Redesigning a minibinder against a Chrysoperla carnea acetyltransferase-like protein

The target was the thialysine N-epsilon-acetyltransferase-like protein of Chrysoperla carnea.

Target sequence: MDFNNIRIRKAVSNDMIYVAAMIKELAAFENLPDAPQIDHKKLIEDGFESKKPAFKCFVAECLSTNTLVGHAIYFPIYSSWEGRSMFLEDLFVKREYRNHHIGSNLIKAIAKEAFNENCIRIDLHLLSSESPARGFYKKLNAVNLTKNGEGSDWNYVRFRKEAIAKLAE

Starting minibinder sequence: GPVMNKEEFIAFLDELANDPDNSGEYVVILKQGDDELIFIFNTKGYSLEKKKRLVNLIKRAIQ

A model of the two together, with the target as the first chain:
Amino acid sequence: MDFNNIRIRKAVSNDMIYVAAMIKELAAFENLPDAPQIDHKKLIEDGFESKKPAFKCFVAECLSTNTLVGHAIYFPIYSSWEGRSMFLEDLFVKREYRNHHIGSNLIKAIAKEAFNENCIRIDLHLLSSESPARGFYKKLNAVNLTKNGEGSDWNYVRFRKEAIAKLAE
Amino acid sequence: GPVMNKEEFIAFLDELANDPDNSGEYVVILKQGDDELIFIFNTKGYSLEKKKRLVNLIKRAIQ
Repeated sequence: MDFNNIRIRKAVSNDMIYVAAMIKELAAFENLPDAPQIDHKKLIEDGFESKKPAFKCFVAECLSTNTLVGHAIYFPIYSSWEGRSMFLEDLFVKREYRNHHIGSNLIKAIAKEAFNENCIRIDLHLLSSESPARGFYKKLNAVNLTKNGEGSDWNYVRFRKEAIAKLAE
Repeated sequence: GPVMNKEEFIAFLDELANDPDNSGEYVVILKQGDDELIFIFNTKGYSLEKKKRLVNLIKRAIQ
């Protein structure tokens, strides 16, 4: 097992076929195998070919095998109360490579960028089950706002595509 | 972890590869122009030959 020679770097467009595969792998582990509806071509279009890329990505690469073993997808957001922020959409490390500092260093790469861009916070969502991910983020000093009662009065609301189309008529 | 430029990182890798008593777990940030790369590697239990192979692998990755 070659998890002791890892490079974390910004993703390039050619990485997206492997990132898309890892997105599907994570969704399958979460019992949502049909949830991912886009492929690597859409990731390339939206993240690399657009003049306003929709997301940023770090990848973790095993140097001895030339394989990607993890990734993180994030993007800037804005808080009307606090200002510039980042949203962490995905963080994934292949099971064989966990507990070897890869996940924490993917987060640290994002945190350094957020700090340098004067971001006030990094937001993320977790499934509400008891999972190892909660312990991982807690060790990195993340605060679970829902468990602290700080987010209990807020509802998560969504206009689906059909509603958007009707409103845009 | 320590932040190095390419020349400093190569020097560090060379010292690691030539010292049989030097081993450990490393997280190194390499600054290369506008990029920052994070290298995570571990040499505990490596022979000097295995360390040299790992160092050469990393050197090829930063060319």

Every structure and binding outcome described here was predicted by computation, and none was measured.

The first variant combined E36W and I38L, and predicted affinity fell sharply. Both positions lay on the binder's second strand. Glu36 had formed a salt bridge with target Lys112, while Ile38 had hydrogen-bonded backbone to backbone with target Ile8 and packed against target Ile8, Asn105 and Ala109. Tryptophan removed the charge and added bulk, and leucine moved the side-chain branch away from the backbone. The variant could not be placed reliably on the target, and the starting design remained the incumbent.

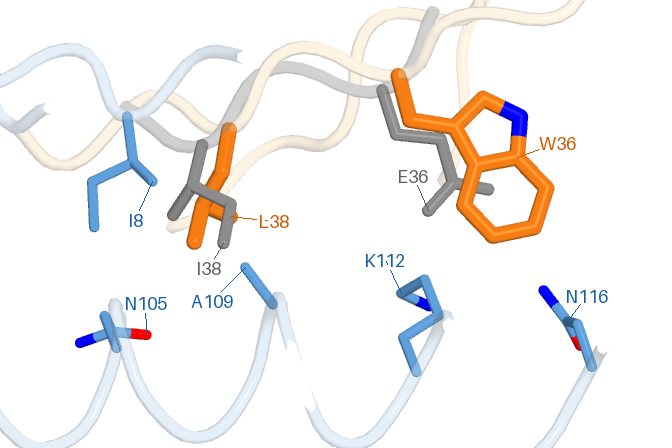
Substitutions I38L and E36W beside target Ile8, Asn105, Ala109 and Lys112, with old side chains in gray, new ones in orange and target residues in blue. These views use one predicted model apiece and draw its polar contacts as dashes; a bond that most other predictions lack is treated as absent in the text.

Under I38L and A61E, the modelled interface became much weaker, again with no dependable binding position. Ala61, in the binder's second helix, had rested against target Leu63 and hydrogen-bonded through its backbone to target Arg7. Glutamate may have been too large or polar there. The recurrence of I38L also suggested that the strand preferred a β-branched residue, although leucine was never tested alone.

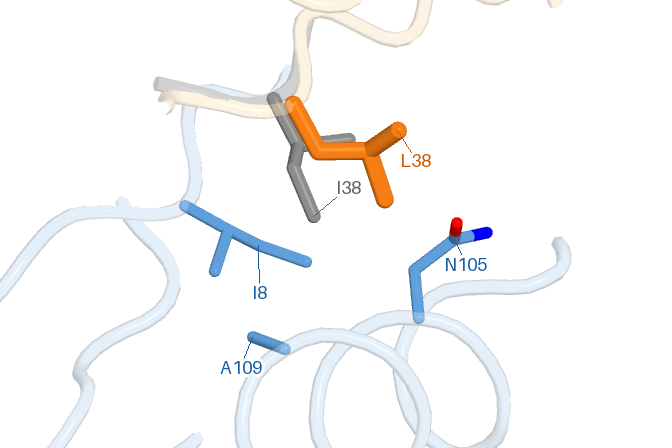
Substitution I38L, with the variant laid onto the earlier design's pose, near target Ile8, Asn105 and Ala109.

The binder with L37K, I40V and L57Q was a weaker predicted hit than the incumbent. On the second strand, Lys37 kept leucine's contact with target Arg9 and added Arg7, putting a positive charge beside both. Val40 preserved the backbone pairing with target Ile6 but, being one carbon smaller, lost isoleucine's packing against target Ile6, Ile102 and Asn105. In the second helix, Gln57 traded contact with target Leu63 for a hydrogen bond to target Asn5. Lost hydrophobic packing and charge repulsion were both plausible causes.

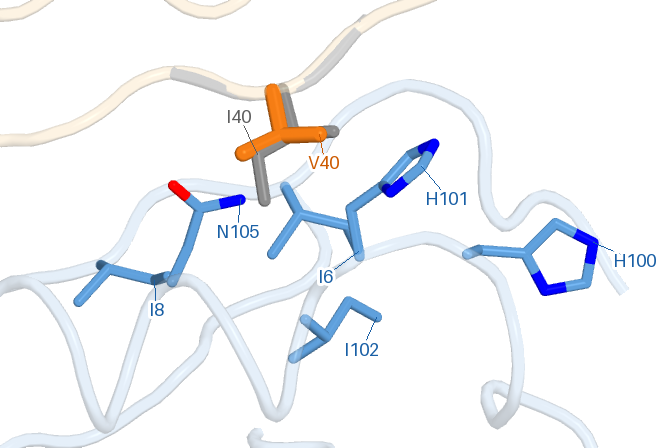
Substitution I40V near target Ile6, Ile102 and Asn105.

Checked in silico, E36D with F41H looked like a major downgrade. Aspartate retained the charge of Glu36 but shortened its reach toward target Lys112. Its fellow strand residue Phe41 had only grazed target Asn4 and Asn5, so histidine may instead have disturbed the binder's own packing. No trustworthy complex emerged to distinguish these possibilities.

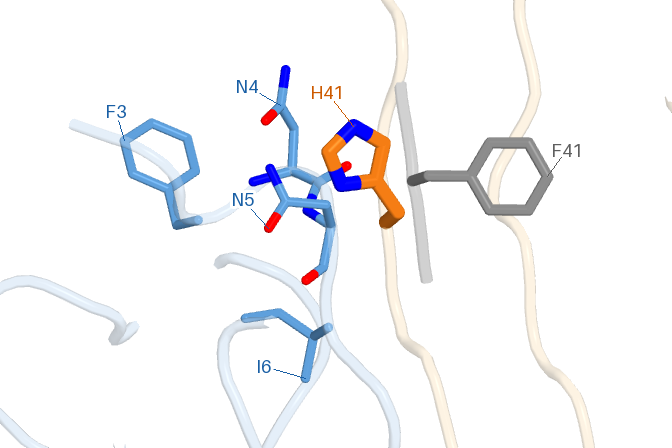
Substitution F41H, with the variant laid onto the earlier design's pose, near target Asn4 and Asn5.

For the variant carrying I40Y, N42H and L54Y, binding was expected to be far weaker than the incumbent's. Ile40 had fitted against target Ile6, Ile102 and Asn105, Asn42 had paired with the backbone of target Asn4, and Leu54 in the second helix had touched target Asn5. Introducing rings at all three positions may have crowded this end of the interface, but the variant's placement was too uncertain to tell.

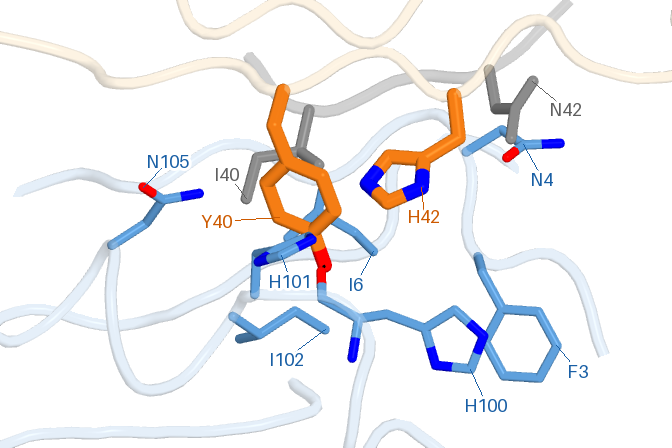
Substitutions I40Y and N42H near target Asn4, Ile6, Ile102 and Asn105.

As a result of L37Q and N42S, predicted affinity rose. Gln37 still lay against target Arg9, as leucine had, and added a hydrogen bond to target Arg7. A neutral amide suits such neighbors because it can accept a hydrogen bond without bringing positive charge. The smaller Ser42 kept the backbone pairing with target Asn4 and packed against it. Although binder Ile38 lost its packing on target Ile8, and binder Leu54 on target Asn5, this variant became the incumbent, with the credit undivided between its substitutions.

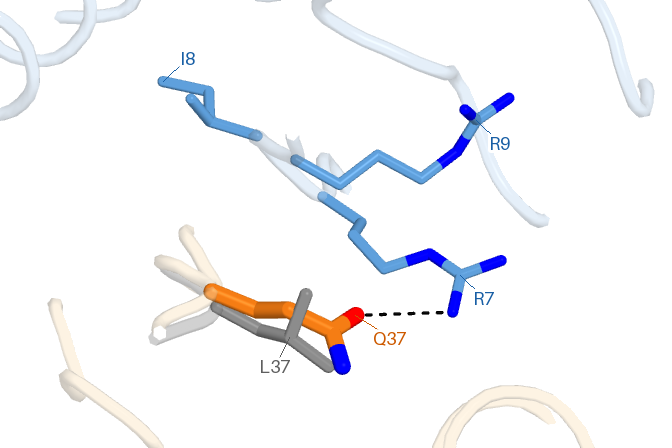
Substitution L37Q beside target Arg7 and Arg9.

Under E36Q and I38M, the interface was predicted to weaken. Gln36 gave up the salt bridge to target Lys112 and found no lasting replacement. The flexible, unbranched Met38 kept its backbone pairing and touched target Ile8 and Asn105, but no longer Ala109. Binder Ile40 and Phe41 gained contacts along the target strand, while packing against target Ile102 and Leu63 disappeared, suggesting a less favorable seating of the binder.

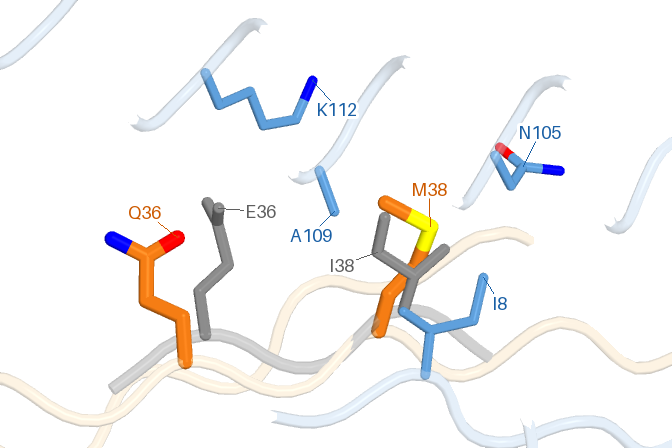
Substitutions I38M and E36Q near target Ile8, Asn105, Ala109 and Lys112.

The binder with I40S and S42W was a much weaker hit in the predictions. Ser40 maintained the backbone pairing with target Ile6 but shed all of isoleucine's side-chain packing. Trp42 touched target Asn4 and made a backbone hydrogen bond to Asn5, in place of serine's pairing with Asn4. Binder Leu57 and Ala61 also lost hold of target Leu63. New contacts around target Asn5 apparently could not compensate.

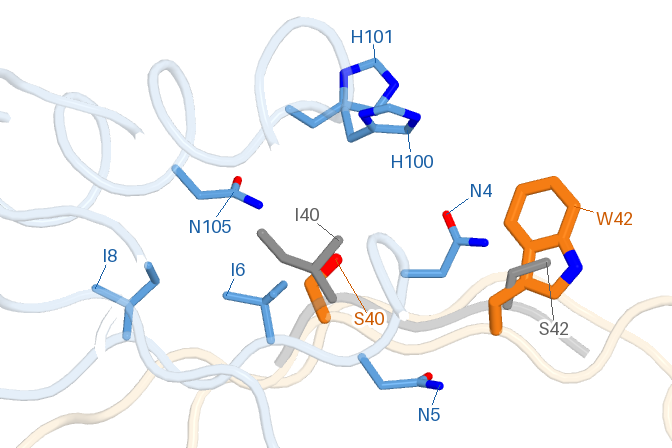
Substitutions I40S and S42W near target Asn4, Asn5, Ile6 and Asn105.

In silico, E36I with Y46M looked like an upgrade. Ile36 replaced the salt bridge with packing against target Lys112, whose long hydrocarbon stem offers a nonpolar surface. Isoleucine also favors strand conformations. In a binder loop, Tyr46 had by now no persistent target contact, and Met46 only brushed target Asn4. Binder Ile38 regained target Ile8 and reached Lys108, and binder Ala61 packed against target Arg7, though Ser42 packed less against target Asn4. The contacts pointed toward Ile36 as the likelier contributor, without isolating it, and both substitutions were carried forward.

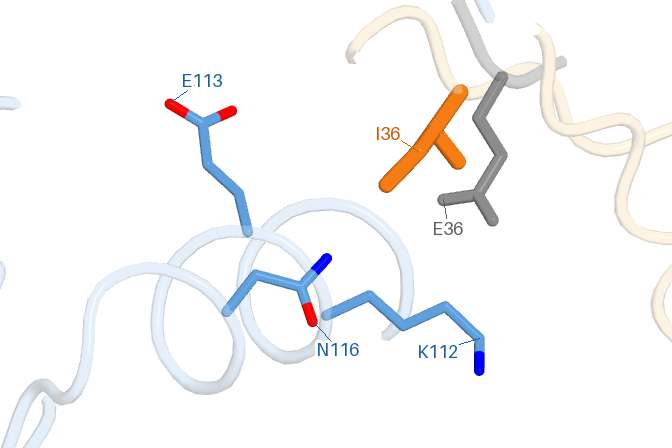
Substitution E36I beside target Lys112, Glu113 and Asn116.

With D35L, F39Q and A61K, binding was expected to fall far below the incumbent's, and no credible binding position was found. Asp35, on the second strand, had made no consistent target contact. Phe39 on that strand and Ala61, however, had both packed against target Arg7 and Leu63. Glutamine removed an aromatic surface from this patch, and lysine brought a long, positive side chain toward the arginine. Either could have been disruptive.

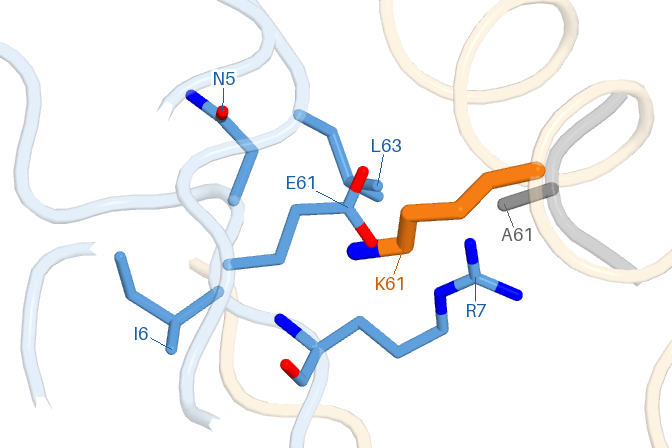
Substitution A61K, with the variant laid onto the earlier design's pose, near target Arg7 and Leu63.

As a result of I38N and F39M, much of the predicted affinity was lost. Asparagine put a polar group where Ile38 had packed against target Ile8, Asn105, Lys108 and Ala109, while methionine replaced the ring that had met target Arg7 and Leu63. The complex was too uncertain to yield contacts, but the result was consistent with a need for well-shaped hydrophobic residues in the middle of the strand.

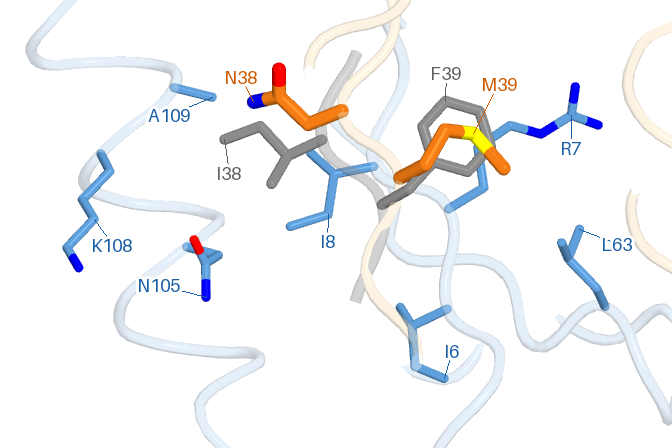
Substitutions I38N and F39M near target Arg7, Ile8, Leu63, Asn105 and Ala109.

Under V27L, I40H and A61Q, the computed interface became far weaker. On the binder's first strand, Leu27 made only glancing contact with the target, like the valine before it. Gln61 kept alanine's contacts and added a hydrogen bond to target Arg7. His40, however, touched target His101 instead of Ile6, Ile102 and Asn105, and lost a backbone hydrogen bond to target Asn5. This made position 40 the leading suspect, although binder Ile29 and Leu57 also lost packing, on target Lys112 and Ser64 respectively.

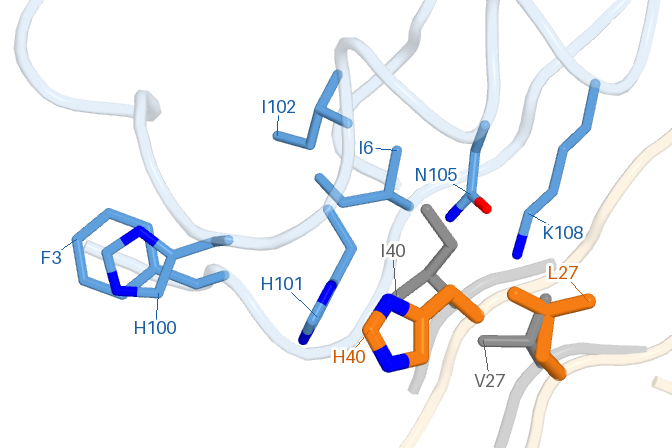
Substitutions I40H and V27L near target Ile6, His101, Ile102, Asn105 and Lys108.

The binder with I36Q and I40S was predicted to be a far weaker hit. Gln36 merely skimmed target Lys112 and its surroundings, where isoleucine had packed. Ser40 again stayed paired with target Ile6 but lost the side-chain contacts, along with the backbone bond to target Asn5. Strand pairing seemed insufficient without hydrophobic packing beside it.

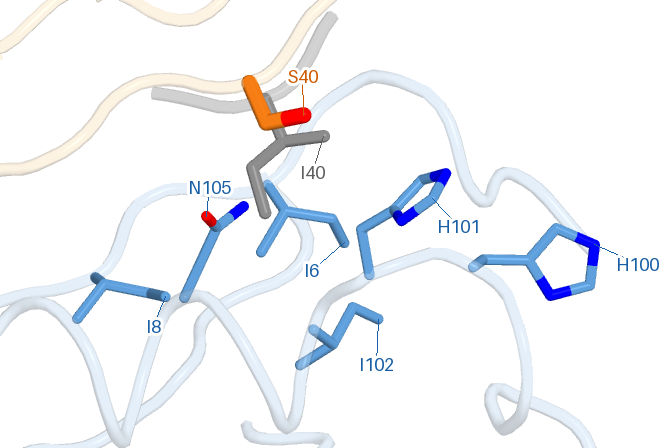
Substitution I40S near target Ile6, Ile102 and Asn105.

Evaluated in silico, F39M with M46E looked like a large downgrade. Met39 retained contact with target Arg7 but lost phenylalanine's contact with target Leu63, and binder Ile40 parted from target Ile102. Glu46, like methionine, scarcely reached target Asn4. The missing ring may have loosened the central packing, though these modest changes did not fully explain so large a drop.

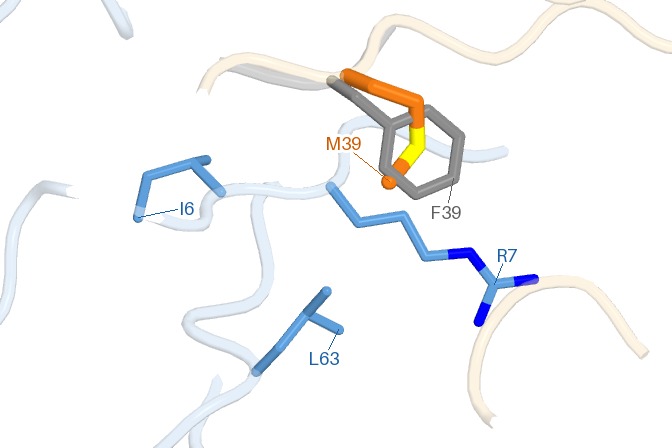
Substitution F39M beside target Ile6, Arg7 and Leu63.

For the variant with I29L, K31E and L57P, binding was expected to be stronger than the incumbent's. On the first strand, Leu29 preserved isoleucine's packing against target Lys112. Lys31 had only grazed target Asn116, whereas Glu31 hydrogen-bonded to it and formed a salt bridge with target Lys112. Binder Ile36 extended its packing to target Ala109 and Glu113, and Leu54 gained a backbone hydrogen bond to target Asn5, while Ser42 lost its backbone-to-backbone bond with target Asn4.

Pro57 gave up most of leucine's contact with target Asn5, Leu63 and Ser64, and proline often distorts helices. The charge reversal at position 31 therefore offered the clearest explanation, but it was not tested separately. All three substitutions passed into the new incumbent.

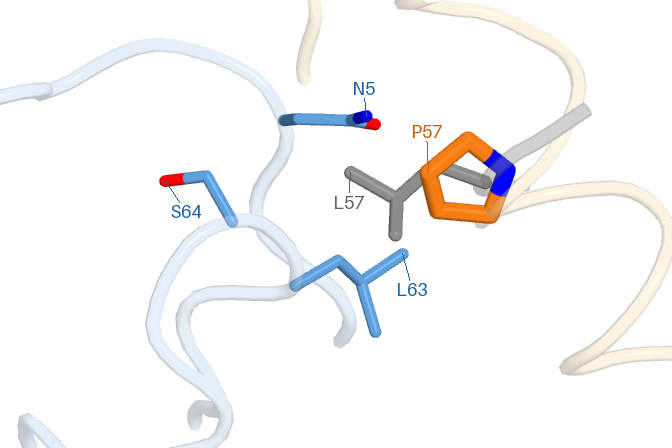
Substitution L57P near target Asn5, Leu63 and Ser64.

As a result of F9L, Q37T and S42N, predicted affinity dropped steeply. Position 9, in the binder's first helix, had no sustained target contact with either residue, so any effect there was probably on the fold. The shorter Thr37 touched target Arg7 but lost glutamine's hydrogen bond to it and the packing on target Arg9. Asn42 restored backbone pairing with target Asn4, and binder Ile36 reached target Phe58, but these gains did not rescue the variant.

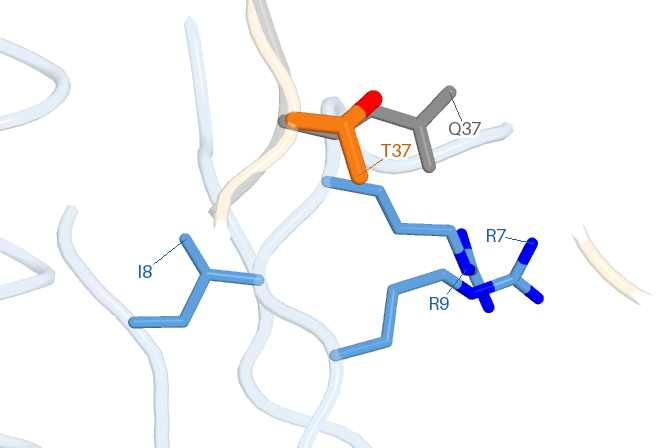
Substitution Q37T beside target Arg7 and Arg9.

The best design overall thus carried I29L, K31E, E36I, L37Q, N42S, Y46M and L57P. It was predicted to bind far better than the starting design, and its interface was modelled with confidence.

Final minibinder sequence: GPVMNKEEFIAFLDELANDPDNSGEYVVLLEQGDDIQIFIFSTKGMSLEKKKRLVNPIKRAIQ

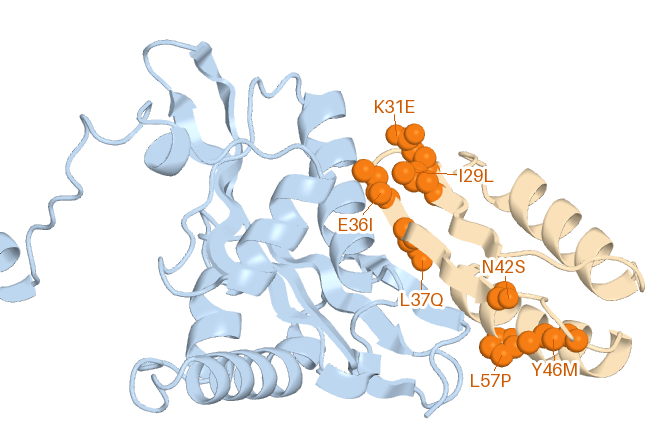
The final complex, with the target in pale blue, the binder in pale orange and side chains that differ from the start as orange spheres.

The predictions favored a binder strand paired with the target backbone from Asn5 to Ile8 and anchored by isoleucines at binder positions 38 and 40, which packed against target Ile8, Ile6 and the adjoining helix. They favored phenylalanine at binder position 39 and a small alanine at 61 against target Arg7, with glutamine at 37 to hydrogen-bond to that arginine and lie along Arg9. Target Lys112 was best served by hydrophobic residues at binder positions 29 and 36 together with glutamate at 31, which also reached target Asn116. A small serine sufficed at binder position 42, beside target Asn4.

Because substitutions always came in groups, these preferences remain inferences. The predictions argued against replacing either anchoring isoleucine, even conservatively, removing the ring at position 39, enlarging position 61, placing a ring at 42, or bringing positive charge toward the target's arginines.